Shaping a minibinder against a cupin protein

The target is a cupin domain-containing protein from Actinomycetes, possibly just one domain of it. The site combines a helix with neighboring strands and loops.

Target sequence: MSRTETGSDAPQAHTVQRTGAREGARISAPDATLTVKVDAAHTAGEYEIFEVTAPSGPTTPPHRTGWAKAHYVLRGKLEVQVDGVNYPLGPGDTVAIPPGAPHTFTVLTESCTFLVVSMTDAMGRFHADLDAAARGRPLEEAMDDVAAVLAQHDVTLGTAGAGRERAGAP

The starting binder has 78 residues: MTKEQEKLYKKVEKGYKKFKKKFPKSKKGKEYLKEMEEVLEKMKNGDFEGINKFSLLNLYIILVQYSDKDDFDKYSNL

All structures and binding outcomes here are computed, not measured. Each step mutates the current lead, initially the starting binder, and is compared with it. Mutated residues belong to the binder, and the residues they touch belong to the target.

Step 1 makes E35→P and Y75→S. E35 has no steady target contact, and Y75 grazes T156. The pair ranks far worse, with no reliable binding mode. Contacts explain little here, though proline may disrupt helix 2.

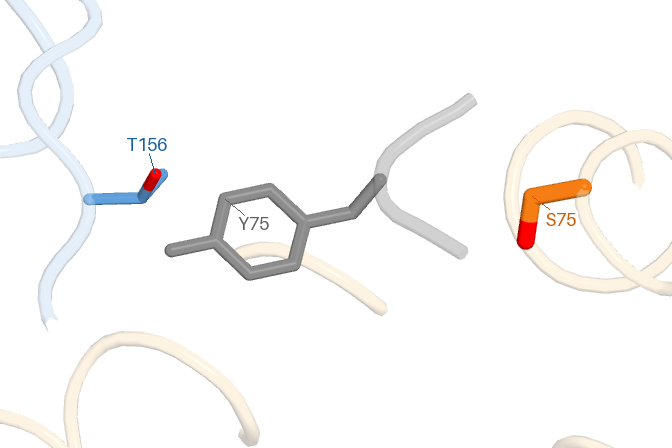
Y75→S overlaid near T156, with the old side chain gray, the new one orange and target residues blue. In every panel, a dashed line is a polar contact in that particular model; some don't hold up in repeat predictions, and the text doesn't count them.

Step 2 combines K7→R, L8→F and Y60→F. K7 lies against E140, L8 against L139, E140 and M143, and Y60 rests on M143 while hydrogen bonding to D144. A large loss is predicted, and the placement becomes uncertain. Phenylalanine lacks the hydroxyl for that bond and may also crowd position 8.

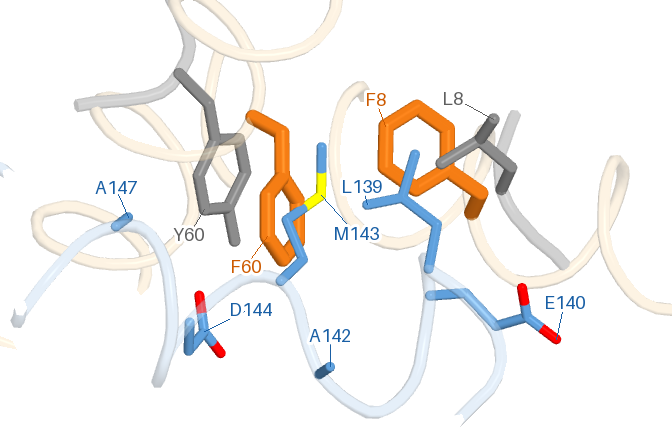
Y60→F and L8→F overlaid near target L139, E140, M143 and D144.

Step 3 introduces E4→K, K11→H, S55→W and L56→F. K11 forms a salt bridge with D144, E4 brushes E140, L56 brushes M143, and S55 has no regular partner. These mutations are expected to hurt badly, leaving no dependable complex. Shorter, mostly uncharged histidine probably cannot sustain the salt bridge.

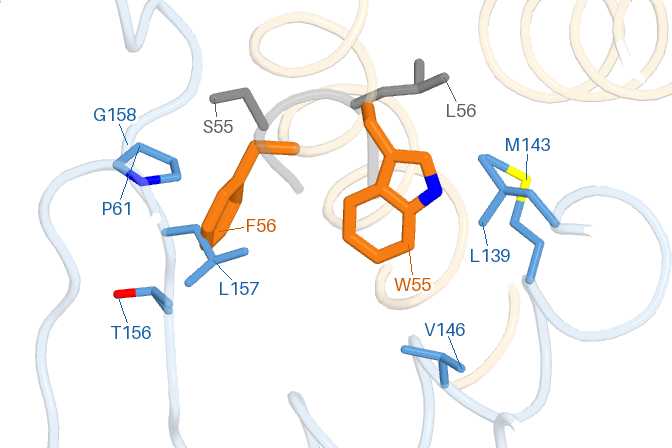
S55→W and L56→F overlaid near target P61, M143 and L157.

Step 4 tries K11→M, F54→Y, L57→Y and Y66→L. K11 pairs with D144, F54 touches P30 and T60, and L57 covers L139 and M143, while Y66 has no lasting contact. The variant ranks much worse and cannot be placed confidently. Methionine removes the charge facing D144, and tyrosine may fit poorly at 57.

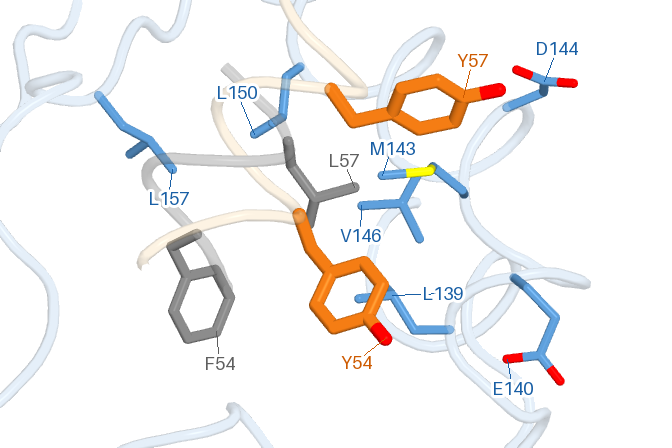
F54→Y and L57→Y overlaid near target L139, M143 and V146.

Step 5 makes E4→S, K7→R, N58→F and S76→Y. E4 skims E140, K7 leans on it, N58 skims L157, and S76 has no steady partner. The result is a predicted gain and becomes the current lead. In a shifted pose, S4 hydrogen bonds to E140 and R7 forms a salt bridge with it. F58 meets P30, T60, P61 and L157, while Y76 reaches G158, T159 and A162. Better charge matching and more buried surface could both contribute.

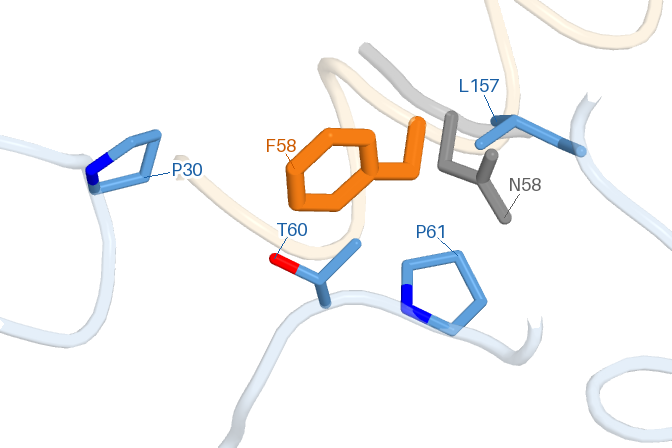
N58→F beside target P30, T60, P61 and L157, with the old binder overlaid on the new pose.

Step 6 pairs L56→A with L78→E. L56 now contacts L139, and the terminal L78 contacts R64. This is predicted to be strongly deleterious, with no clear docking position. Both mutations remove hydrophobic surface, and a possible attraction between glutamate and R64 apparently does not compensate.

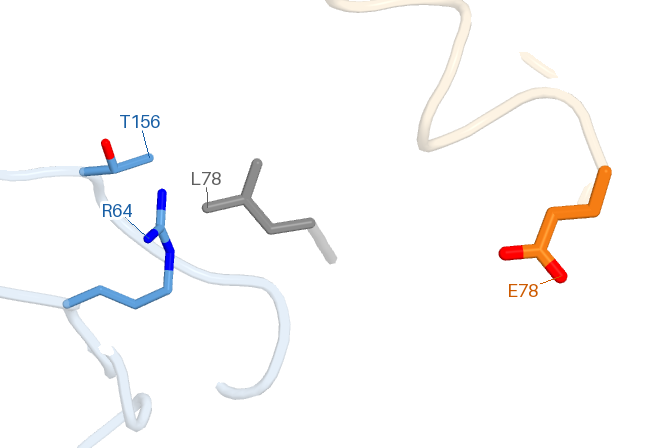
L78→E overlaid near target R64 and T156.

Step 7 makes F54→Q and F58→N in helix 3. Both rings touch P30, and F58 also covers T60, P61 and L157. The design ranks far worse and lacks a trustworthy pose. Two polar amides may leave this largely nonpolar patch poorly covered.

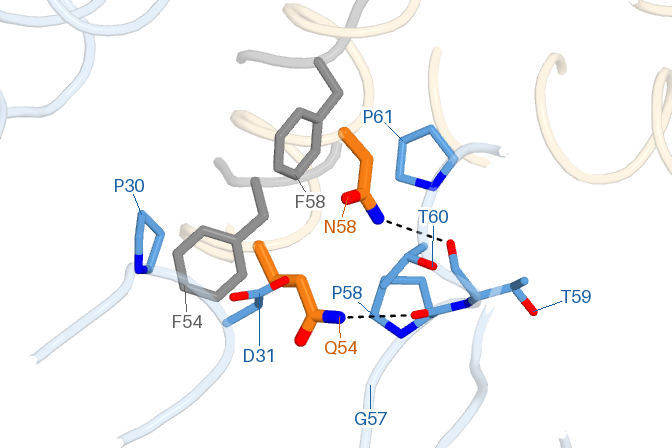
F58→N and F54→Q near target P30, T60 and P61.

In step 8, F58→V alters the residue over P61 and L157, and Y60→F alters the partner of D144. The pair is predicted to be very harmful, and no convincing complex emerges. As in step 2, the missing hydroxyl is a suspect, though it is not tested alone.

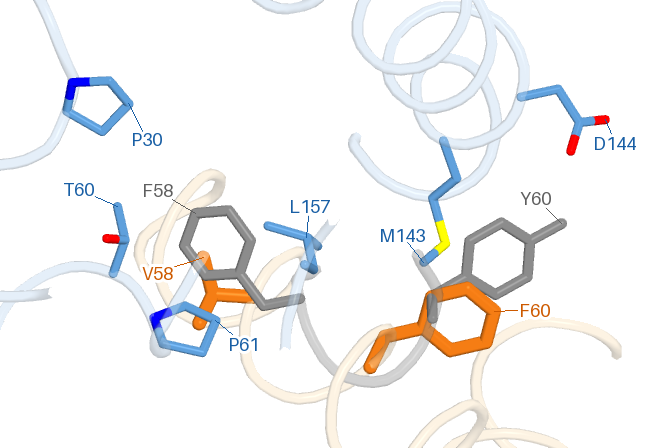
F58→V and Y60→F near target P61, L157, M143 and D144.

Step 9 combines S4→E, E31→W, L56→F and L78→H. S4 bonds to E140, L56 touches L139, L78 touches R64, and E31 has no stable contact. A steep predicted loss follows, with the binding mode unresolved. Glutamate may repel E140, but the starting binder accommodates it, so the other mutations probably matter too.

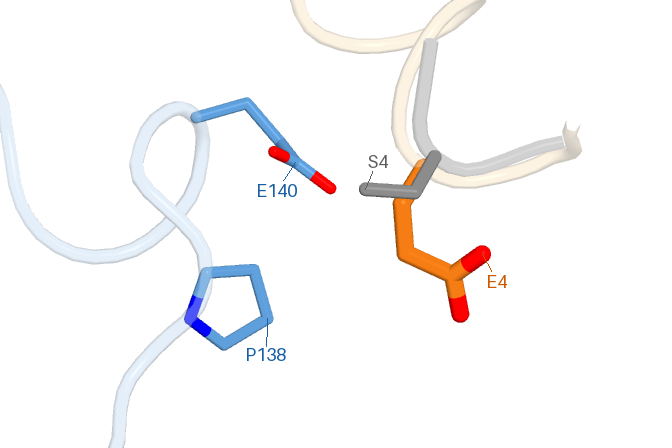
S4→E overlaid near target P138 and E140.

Step 10 introduces R7→F, K53→L, N77→D and L78→K. The old residues contact E140, L139, T159 and R64, respectively. The set is expected to hurt severely, and the binder finds no definite position. Phenylalanine cannot keep the E140 salt bridge, and lysine may repel R64.

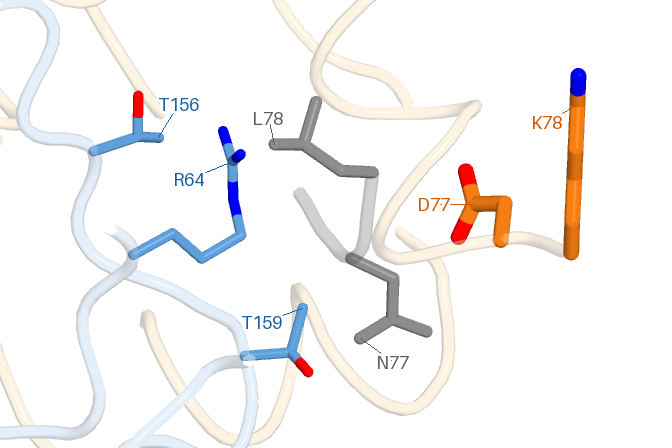
L78→K and N77→D overlaid near target R64 and T159.

Step 11 tries L8→R, E35→D, Q65→R and L78→D. L8 sits on L139, E140 and M143, E35 grazes A162, Q65 hydrogen bonds to the backbone of V155 and L157, and L78 meets R64. The variant ranks far lower, without a credible pose. Replacing two packing leucines with charges is plausibly costly, and arginine may be too long at 65.

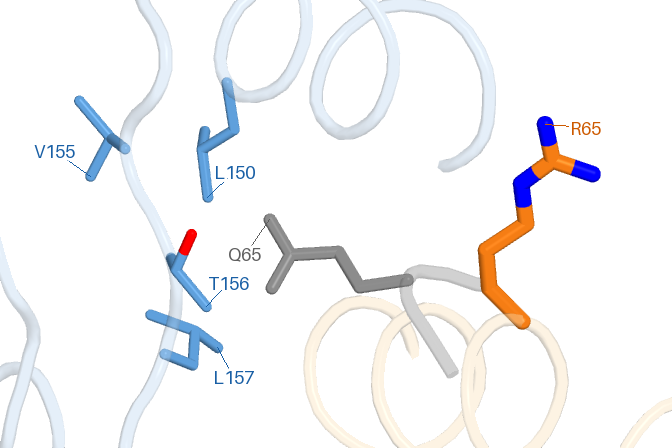
Q65→R overlaid near target V155, T156 and L157.

Step 12 makes I61→M and Q65→A. I61 nestles against A147, L150 and L157, next to the backbone bonds made by Q65. The prediction is a heavy loss, with the interface undefined. Alanine has no side chain hydrogen bonding group, and flexible methionine may fit less snugly than isoleucine.

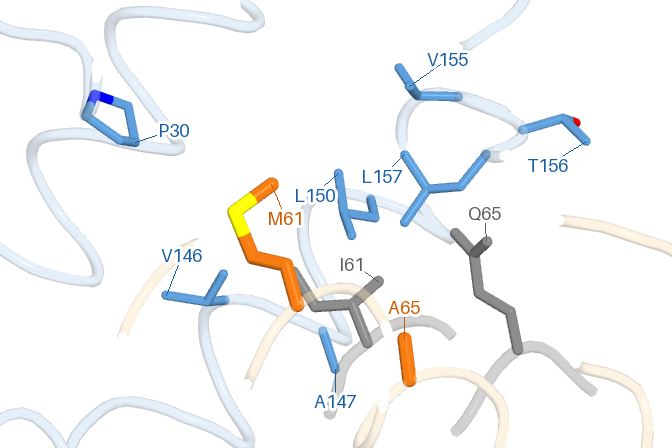
I61→M and Q65→A near target A147, L150, V155 and L157.

Step 13 pairs F54→Q, at the P30 contact, with L63→M, where there is no steady contact. This is predicted to be beneficial, and both mutations are kept. The pose shifts, Q54 still touches P30, M63 has no regular partner, and L78 leaves R64. These contacts do not explain the gain. Still, tolerance of Q54 points toward F58→N as the likelier problem in step 7.

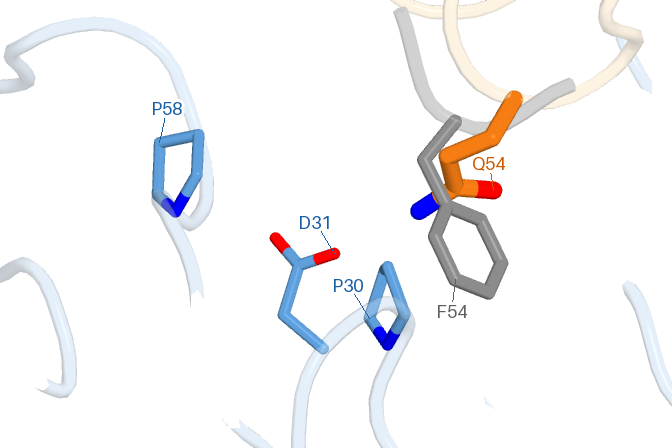
F54→Q near target P30, D31 and P58.

Step 14 combines S4→K, Y32→N, F58→L and Y60→L. S4 bonds to E140, F58 covers P30, T60 and P61, and Y60 engages M143 and D144, while Y32 now lacks a steady contact. The design ranks much worse, its placement doubtful. Among several possible causes, leucine at 60 again forfeits the D144 bond.

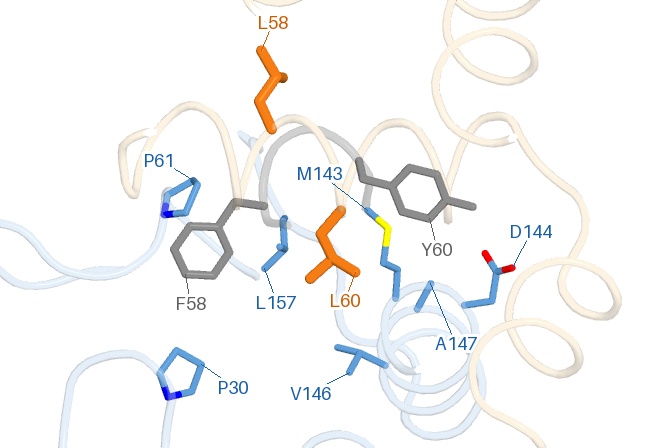
F58→L and Y60→L overlaid near target P30, P61, M143 and D144.

Step 15 makes Q54→K, F58→N and M63→L. Q54 touches P30, F58 touches P30, T60 and P61, and M63 has no consistent partner. The trio is predicted to be highly deleterious, yielding no reliable complex. This echoes step 7, suggesting that asparagine serves poorly at 58 when 54 is also polar.

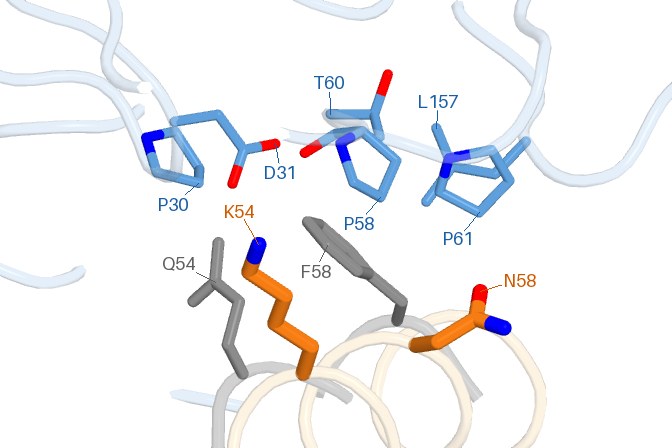
F58→N and Q54→K overlaid near target P30, T60 and P61.

Step 16 introduces M36→I and Q65→N. M36 has no steady contact, while Q65 lies on T156 and bonds to the backbone of V155 and L157. The pair is expected to help and becomes the current lead. I36 gains no partner, but N65 now rests on A147 and bonds to its backbone. As the pose shifts, binder Y32, Q54 and F58 gain T159, D31 and A162, respectively, while L56 loses L139 and Y76 loses G158. The shorter amide may allow a better seating, although I36 could act from within the binder.

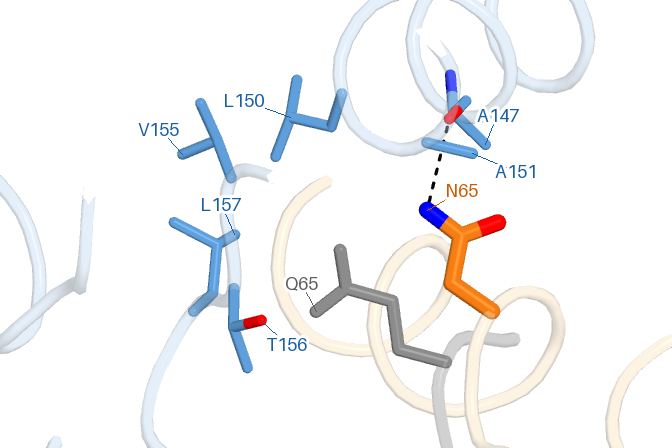
Q65→N near target A147, V155 and L157.

Step 17 makes F58→V, I62→S and L78→F. F58 contacts T60, P61, L157 and A162, and I62 contacts L157 and T159. L78 now lies among P62, R64, P102 and G158, with a backbone bond to A160. The variant ranks better and is carried forward.

F78 keeps those contacts and adds H63, L157 and a backbone bond to T159, so the ring may fill this pocket more fully. V58 gives up only T60, which casts further suspicion on Y60→F in step 8. S62 just brushes T159 and A162. Elsewhere, binder E38 replaces E35 in a salt bridge with R164, G50 bonds to the backbone of E165, and K11 gains E140. Binder L8 loses M143, and Q54 loses D31.

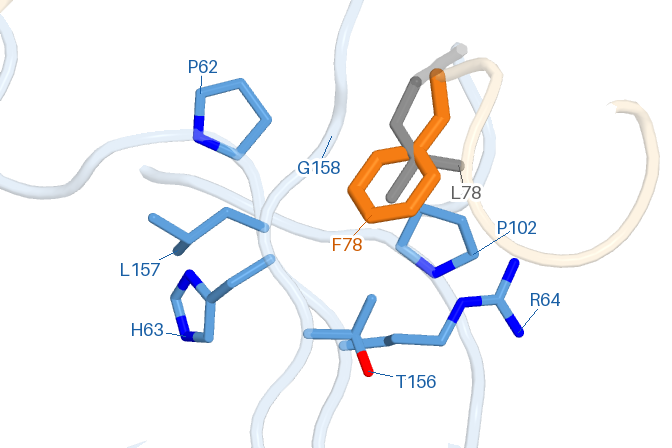
L78→F among target P62, H63, R64, P102 and L157.

Step 18 tries L57→Y, Y60→K and V64→Y. L57 covers L139, M143 and V146, Y60 engages M143 and D144, and V64 grazes A147. A large predicted loss results, with no settled pose. Lysine could pair with D144 but offers no ring for M143, and the new tyrosines may crowd the target helix.

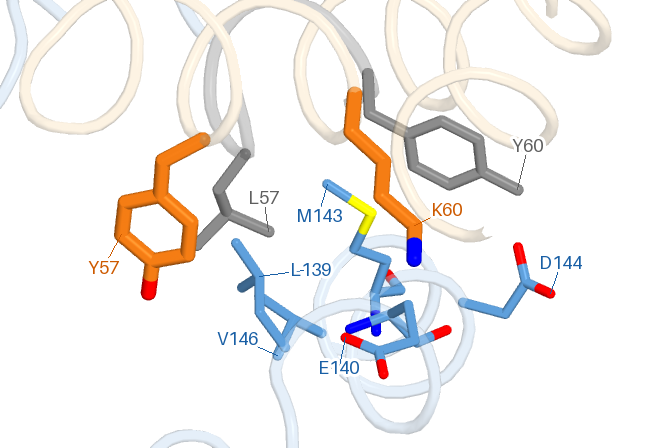
L57→Y and Y60→K overlaid near target L139, M143, D144 and V146.

The best design comes from step 17 and retains the mutations of steps 5, 13 and 16, except that valine replaces F58. It ranks far better than the start, and its interface is predicted with confidence.

Final sequence: MTKSQERLYKKVEKGYKKFKKKFPKSKKGKEYLKEIEEVLEKMKNGDFEGINKQSLLVLYISMVNYSDKDDFDKYYNF

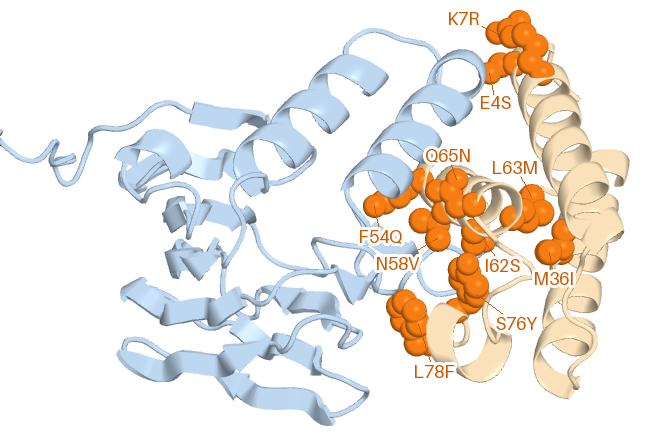
The final complex, with the target pale blue, the binder pale orange and side chains that differ from the start as orange spheres.

Against this target, the predictions favor binder L8, L57 and I61 along the hydrophobic face running from target L139 to L150. They favor positive R7 and K11 facing target E140 and D144, with binder Y60 supplying both a ring for M143 and a hydroxyl for D144. Binder position 65 suits a short amide that reaches the target backbone.

Beyond the helix, the predictions favor a nonpolar residue at binder 58 over target P61 and L157, and phenylalanine at 78 beside target P62, R64 and P102. Binder Y76, S55, G50 and E38 hold the target loop from T159 to E165 through backbone bonds and a salt bridge. They disfavor replacing Y60, removing the charge at 11, adding bulk at 8 or 57, and putting charged or polar side chains at 78. Since every mutation is tested alongside others, these preferences remain inferences.